Substitutions in an antibody Fv against a Roadblock/LAMTOR2 domain

A surface that mixes exposed hydrophobic side chains with charged ones poses a chemical problem: a binder must cover the greasy patches while replacing the water it strips from the charges. The site here, on a Roadblock/LAMTOR2 domain-containing protein from Bradymonadales, presented such a mixture across helices and a loop. All structures and outcomes were computed, with each effect drawn from comparing predicted interfaces rather than from measurement.

Target sequence: MSALPVNLERRRKRSTQTITALTLQLEHIFEREHLRNFTLGDSRGLVIAQAGDSAESDILAAYAPLLCRSTEKGHRERILARMPQFVPGIESDAIHVKSFEVDGEPLFLTIVGQPGVYRHVGMYRAVTGVRRILGQIPPA

Starting Fv: VH: QVQLVQSGAEVKKPGASVKVSCKASGYTFTDHYMHWVRQAPGQGLEWMGYINPYSGTTKYNEKFKGKATMTSDTSASTAYMELSSLRSDDTAVYYCARTESLALLIFPYWGQGTTVTVSS VL: DIVMTQSPSTLSASVGDRVTITCKASQSINDYFAWYQQKPGKAPKLLISDASSLQSGVPSRFSGSGSGTEFTLTISSLQPDDFATYFCQQDWSATVTFGQGTKLEIK

H: and L: mark the binder's heavy and light chains, each numbered sequentially, and unprefixed residues belong to the target. Initially, H:Leu102 lay against Gly45, Leu46 and Ala62, while H:Leu105 and L:Ala94 met Phe86. Light-chain aromatics and aspartates engaged Arg78 and Arg82. Each mutant was built on the incumbent, the best design so far, and its substitutions were kept only if it did better.

1. H:p.Tyr54His replaced a CDR-H2 tyrosine that grazed Val47. In the prediction, it seemed inconsequential for binding. The histidine found no steady partner, and H:Asp31 lost its salt bridge to Arg12, suggesting that neither old contact mattered much.

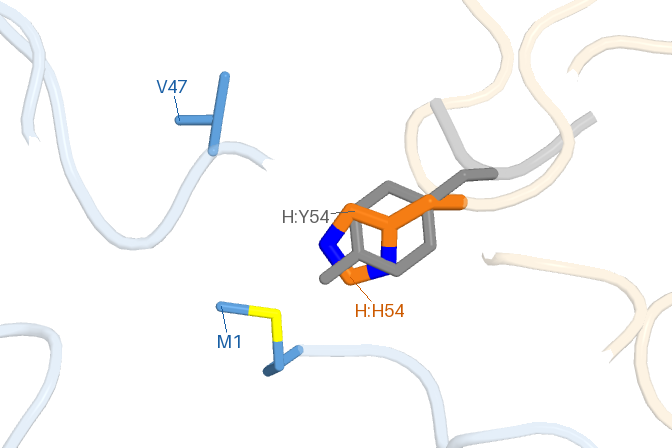
H:p.Tyr54His beside Met1 and Val47, with the old side chain gray, the new one orange and target residues blue. In every panel, a dashed line is a polar contact in that particular model; the discussion ignores those that don't recur across predictions.

2. H:p.Thr57Asp and H:p.Leu105Val changed a threonine that brushed Asp58 and the CDR-H3 leucine on Phe86. Carrying both, the Fv was predicted to bind far more weakly than the incumbent. No reliable pose emerged. Repulsion from Asp58 or a shorter reach toward Phe86 could have been responsible.

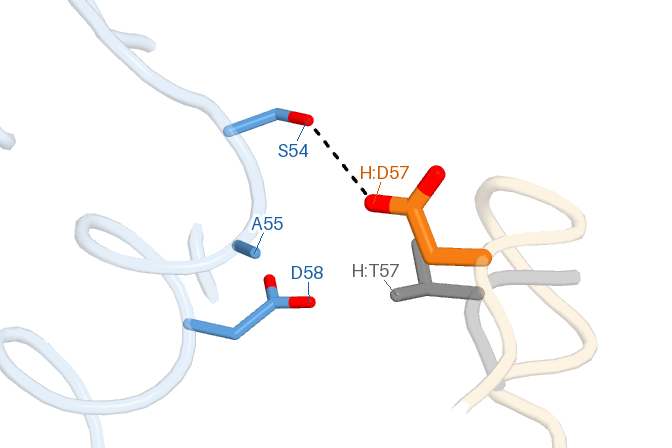
H:p.Thr57Asp with Ser54, Ala55 and Asp58.

3. L:p.Trp92Tyr exchanged the CDR-L3 tryptophan resting on Ala81, Arg82 and Gln85. Against the incumbent, modelled binding was far weaker. The complex could not be placed with confidence. The smaller ring may have covered too little of the helix to anchor this version of the Fv.

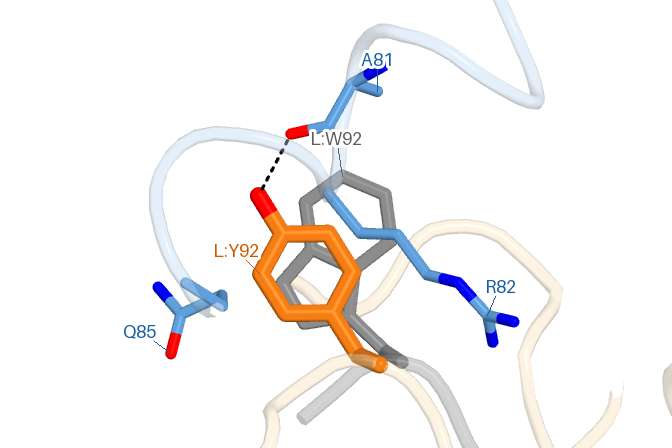
L:p.Trp92Tyr with Ala81, Arg82 and Gln85.

4. L:p.Tyr32Glu replaced a CDR-L1 tyrosine that lay against Arg78 and Arg82 and hydrogen-bonded to the Arg78 backbone. The computed call was that binding fell sharply. The pose was uncertain. Although glutamate complements arginine in charge, it lacks the flat face on which these arginines probably relied.

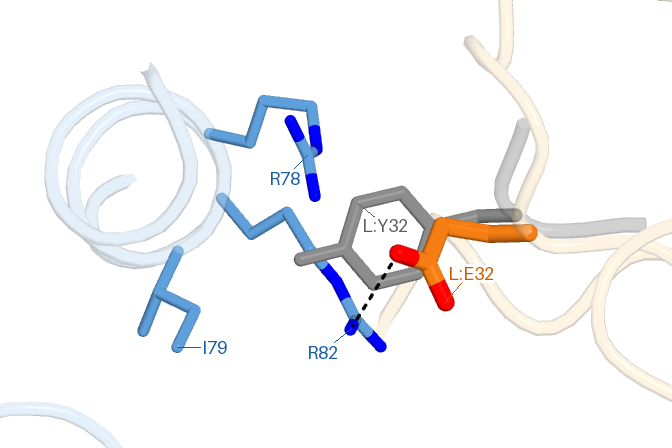
L:p.Tyr32Glu with Arg78, Ile79 and Arg82.

5. H:p.Thr57Asn and L:p.Trp92Tyr altered the threonine near Asp58 and the tryptophan on Ala81, Arg82 and Gln85. Predicted affinity increased, and both were kept. H:Asn57 hydrogen-bonded to Asp58, while L:Tyr92 lay on Arg82 and Gln85 and bonded to Arg82 through its own backbone. The H:Ala103 backbone switched its bond from Arg82 to Tyr63, and L:Tyr32 lost its bond to Arg78. Since L:Tyr92 alone had fared badly, the asparagine apparently made the difference, plausibly by giving the carboxylate a neutral donor.

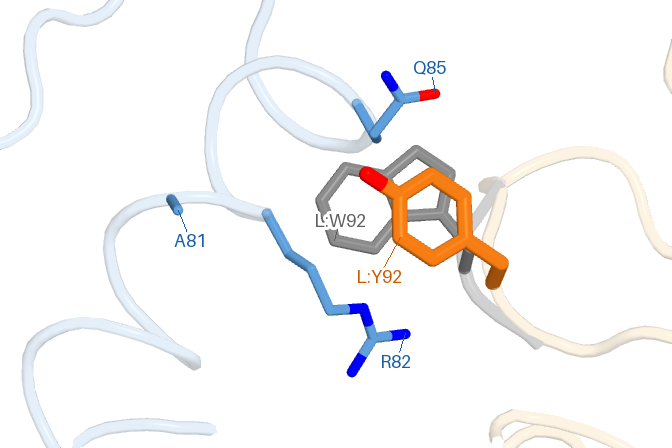
L:p.Trp92Tyr in the double mutant, with Ala81, Arg82 and Gln85.

6. L:p.Tyr92Thr and L:p.Ser93Arg replaced the ring on Arg82 and Gln85 and a serine that skimmed Gln85 and Phe86. Placed in the incumbent, they seemed highly unfavorable to predicted binding. No dependable pose was found. Losing the ring or adding positive charge near Arg82 might each have hurt.

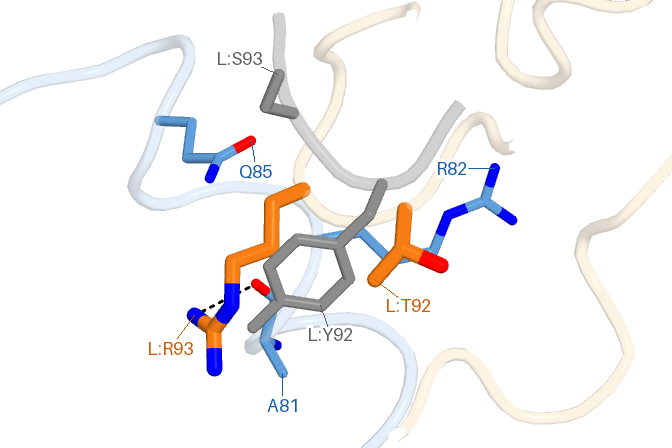
L:p.Tyr92Thr and L:p.Ser93Arg with Ala81, Arg82 and Gln85.

7. H:p.Ser55Asn changed a CDR-H2 serine that hydrogen-bonded to Asp58. Carrying it, the Fv was expected to bind more strongly, and it became the incumbent. Asparagine bonded to the same partner. Its amide may have offered better geometry, though the contacts did not explain the gain.

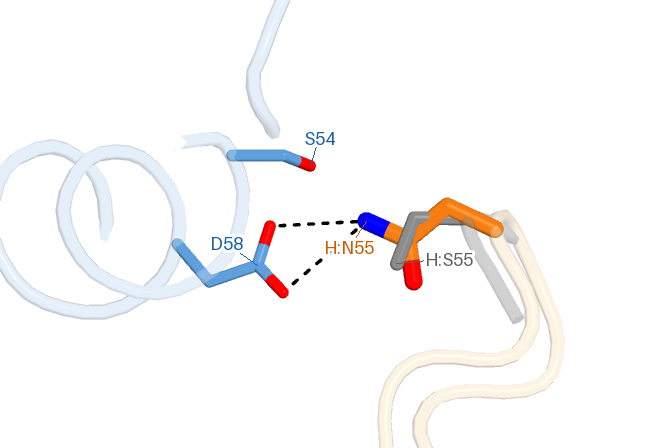
H:p.Ser55Asn with Ser54 and Asp58.

8. H:p.Tyr33Arg replaced a CDR-H1 tyrosine in faint contact with Asp58. Versus the incumbent, computed binding was about equivalent. Arginine only brushed Asp58, Ile59 and Ala62 and formed no salt bridge, which may be why its charge brought no benefit.

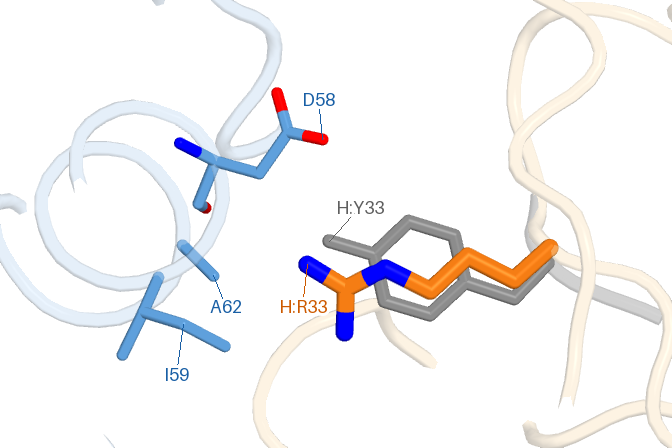
H:p.Tyr33Arg with Asp58, Ile59 and Ala62.

9. H:p.Thr28Asp and L:p.Ala94Val changed a threonine that grazed Arg10 and the alanine on Phe86. The call for predicted binding was steeply down. The aspartate had no stable contact, and the valine still met Phe86. Crowding by the branched valine or a cost from the new charge was possible, but the contacts showed no clear cause.

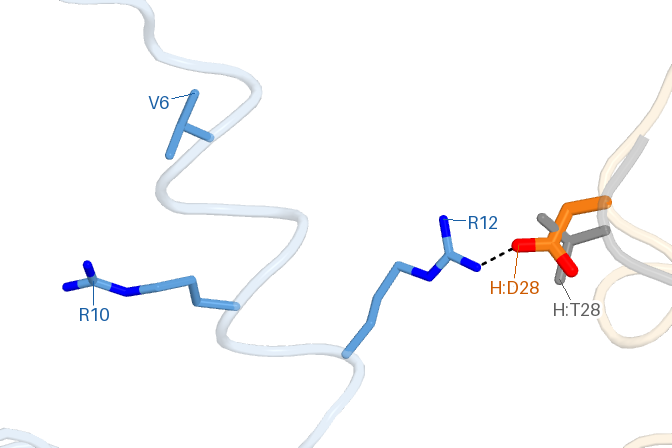
H:p.Thr28Asp with Val6, Arg10 and Arg12.

10. H:p.His32Tyr and H:p.Tyr54His replaced a histidine with no steady target contact and the tyrosine at the edge of Val47. Modelled affinity increased, and both were carried forward. H:His54 now rested on Leu46 and hydrogen-bonded to the Val47 backbone, while H:Tyr32 had no lasting partner. Because H:His54 had been neutral in mutant 1, H:Tyr32 or the substitutions kept since then may have helped position it.

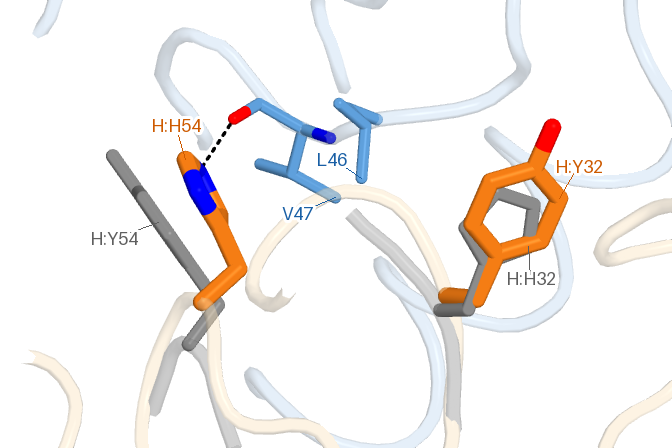
H:p.His32Tyr and H:p.Tyr54His with Leu46 and Val47.

11. H:p.Tyr33Val exchanged the ring that lightly touched Asp58. It seemed unfavorable to computed binding. Valine made no steady contact, H:Leu102 slid from Gly45 and Leu46 to Asp58 and Ile59, and H:Ala103 traded its Tyr63 bond for contact with Ala62. A large residue here, whether tyrosine or arginine, may have supported CDR-H3, at least with H:Asn55 present.

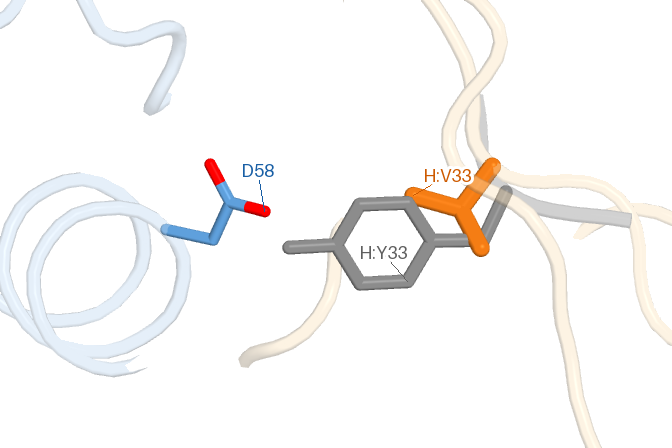
H:p.Tyr33Val with Asp58.

12. L:p.Asp91Ser replaced an aspartate whose backbone bonded to Arg82. Carrying it, the Fv was predicted to be a weaker binder than the incumbent. That bond survived, but H:Leu102 and H:Ala103 rearranged as in mutant 11. The carboxylate, which had formed a salt bridge with Arg82 in the starting design, perhaps still attracted it or steadied the loops.

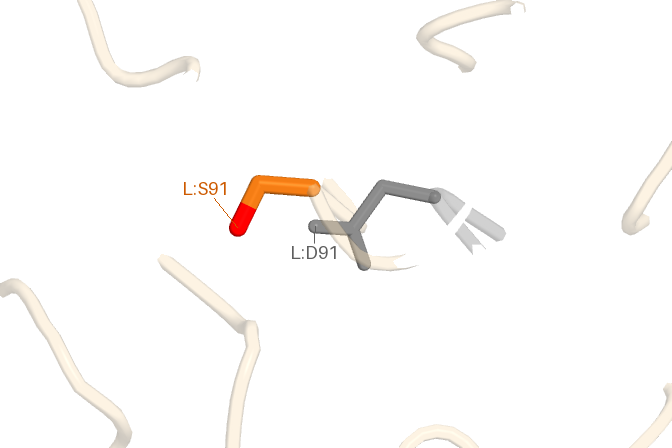
L:p.Asp91Ser, with no target residue near enough to draw.

13. H:p.Asn57Gln and L:p.Tyr32Trp enlarged the asparagine, by then bonded to Ser54 and Asp58, and the tyrosine on Arg82. Against the incumbent, expected binding was far weaker. Glutamine held only Ser54, while tryptophan spread over Leu66, Arg78, Ile79 and Arg82. The pose shifted, and the bonds to Val47 and Tyr63 were lost. Either larger side chain could have displaced the Fv, outweighing the added packing.

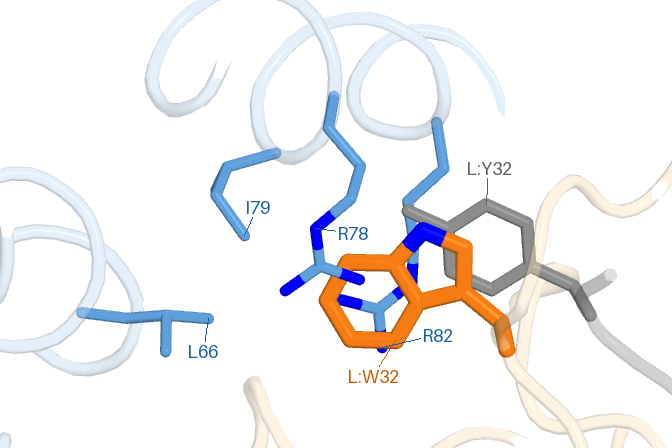
L:p.Tyr32Trp with Leu66, Arg78, Ile79 and Arg82.

14. H:p.Tyr33Val and H:p.Asn55Ser changed the ring grazing Asp58 and an amide bonded to it. The computed call for binding was roughly flat. Serine kept the bond, valine had no steady partner, and H:Leu102 again moved to Asp58 and Ile59. H:Asp31 gained a salt bridge to Arg11, which might have compensated. Mutants 7 and 11 would have suggested a loss, so these effects did not simply add.

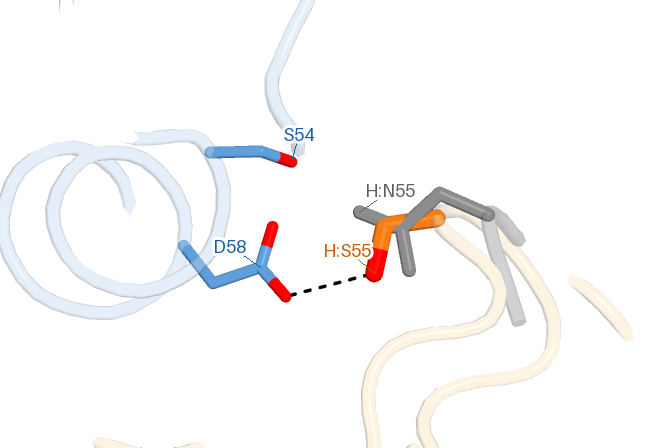
H:p.Asn55Ser with Ser54 and Asp58.

15. H:p.Asn52Phe and H:p.Asn55Ser replaced asparagines that each hydrogen-bonded to Asp58. Predicted affinity about matched the incumbent's. Serine retained its bond, phenylalanine lay against Leu46 and Asp58, and H:Asn57 gained contact with Ala55. New packing may have offset the lost hydrogen bond.

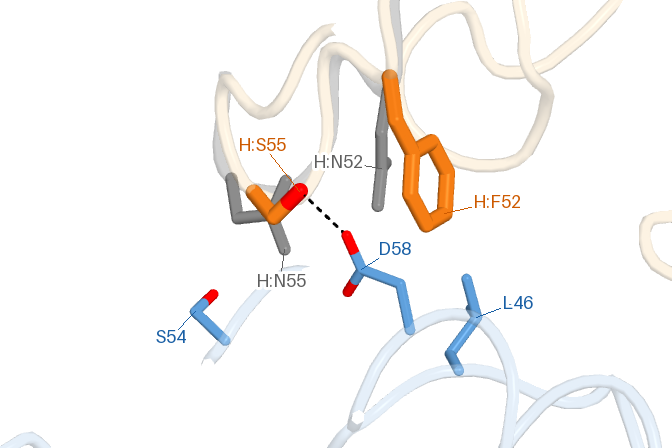
H:p.Asn52Phe and H:p.Asn55Ser with Leu46, Ser54 and Asp58.

16. H:p.Asn52Phe and H:p.Thr99Ser changed an Asp58 partner and a CDR-H3 threonine without steady target contact. Together they seemed unfavorable to modelled binding. Phenylalanine packed as before, and serine found no partner. H:Leu102 left Leu46, although contacts with Arg78 and Arg82 were gained elsewhere. Serine may have loosened CDR-H3, but mutant 15 also differed at H:55, so the cause was not isolated.

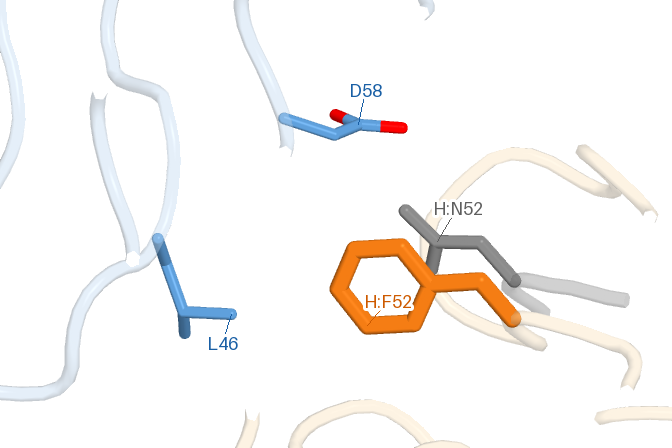
H:p.Asn52Phe with Leu46 and Asp58.

17. L:p.Tyr32Gln replaced the tyrosine lying on Arg82. Carrying it, the Fv was predicted to bind far more weakly than the incumbent. Glutamine still touched Arg82, so contact alone did not explain the loss. Together with mutant 4, this suggested that the arginine favored an aromatic face, perhaps through cation–π attraction.

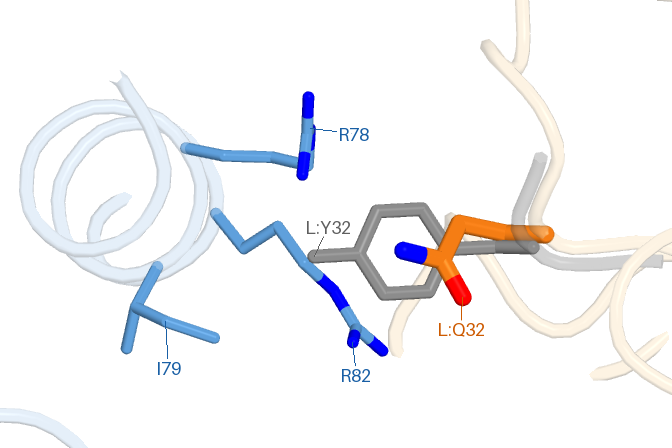
L:p.Tyr32Gln with Arg78, Ile79 and Arg82.

The best design overall was mutant 10, which carried H:p.His32Tyr, H:p.Tyr54His, H:p.Ser55Asn, H:p.Thr57Asn and L:p.Trp92Tyr. Its interface was confidently modelled, and its predicted binding was far better than that of the starting Fv.

Final Fv: VH: QVQLVQSGAEVKKPGASVKVSCKASGYTFTDYYMHWVRQAPGQGLEWMGYINPHNGNTKYNEKFKGKATMTSDTSASTAYMELSSLRSDDTAVYYCARTESLALLIFPYWGQGTTVTVSS VL: DIVMTQSPSTLSASVGDRVTITCKASQSINDYFAWYQQKPGKAPKLLISDASSLQSGVPSRFSGSGSGTEFTLTISSLQPDDFATYFCQQDYSATVTFGQGTKLEIK

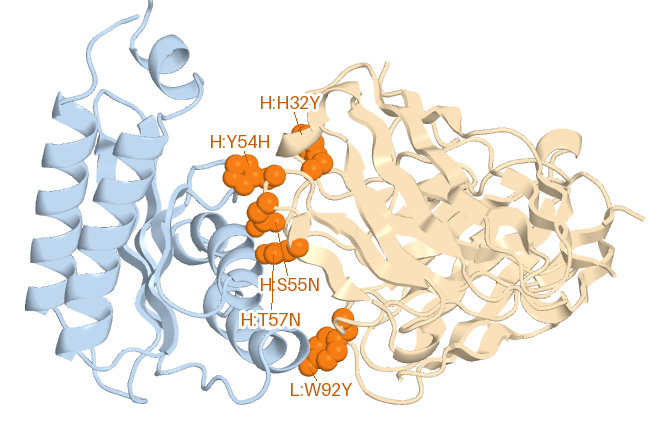
The final complex, with the target pale blue, the binder pale orange and side chains that differ from the start as orange spheres.

Around Asp58, the predictions favored neutral hydrogen-bond donors, particularly asparagine at H:55 and H:57, with H:Asn52 replaceable in one combination. At the target loop, they favored H:His54 on Leu46 and Val47, alongside H:Leu102 on Gly45 and Leu46 and H:Asp31 paired with Arg44. Arg82 was best served by tyrosine at L:32, aspartate at L:91 and an aromatic at L:92, where tyrosine succeeded only with H:Asn57. Phe86 remained covered by the aliphatic H:Leu105 and L:Ala94.

The predictions disfavored nonaromatic polar residues at L:32, serine at L:91 and valine alone at H:33. Pairs that put an acid beside Asp58, resized a Phe86 partner, or enlarged H:57 and L:32 together also fared badly, though no single substitution in them could be blamed.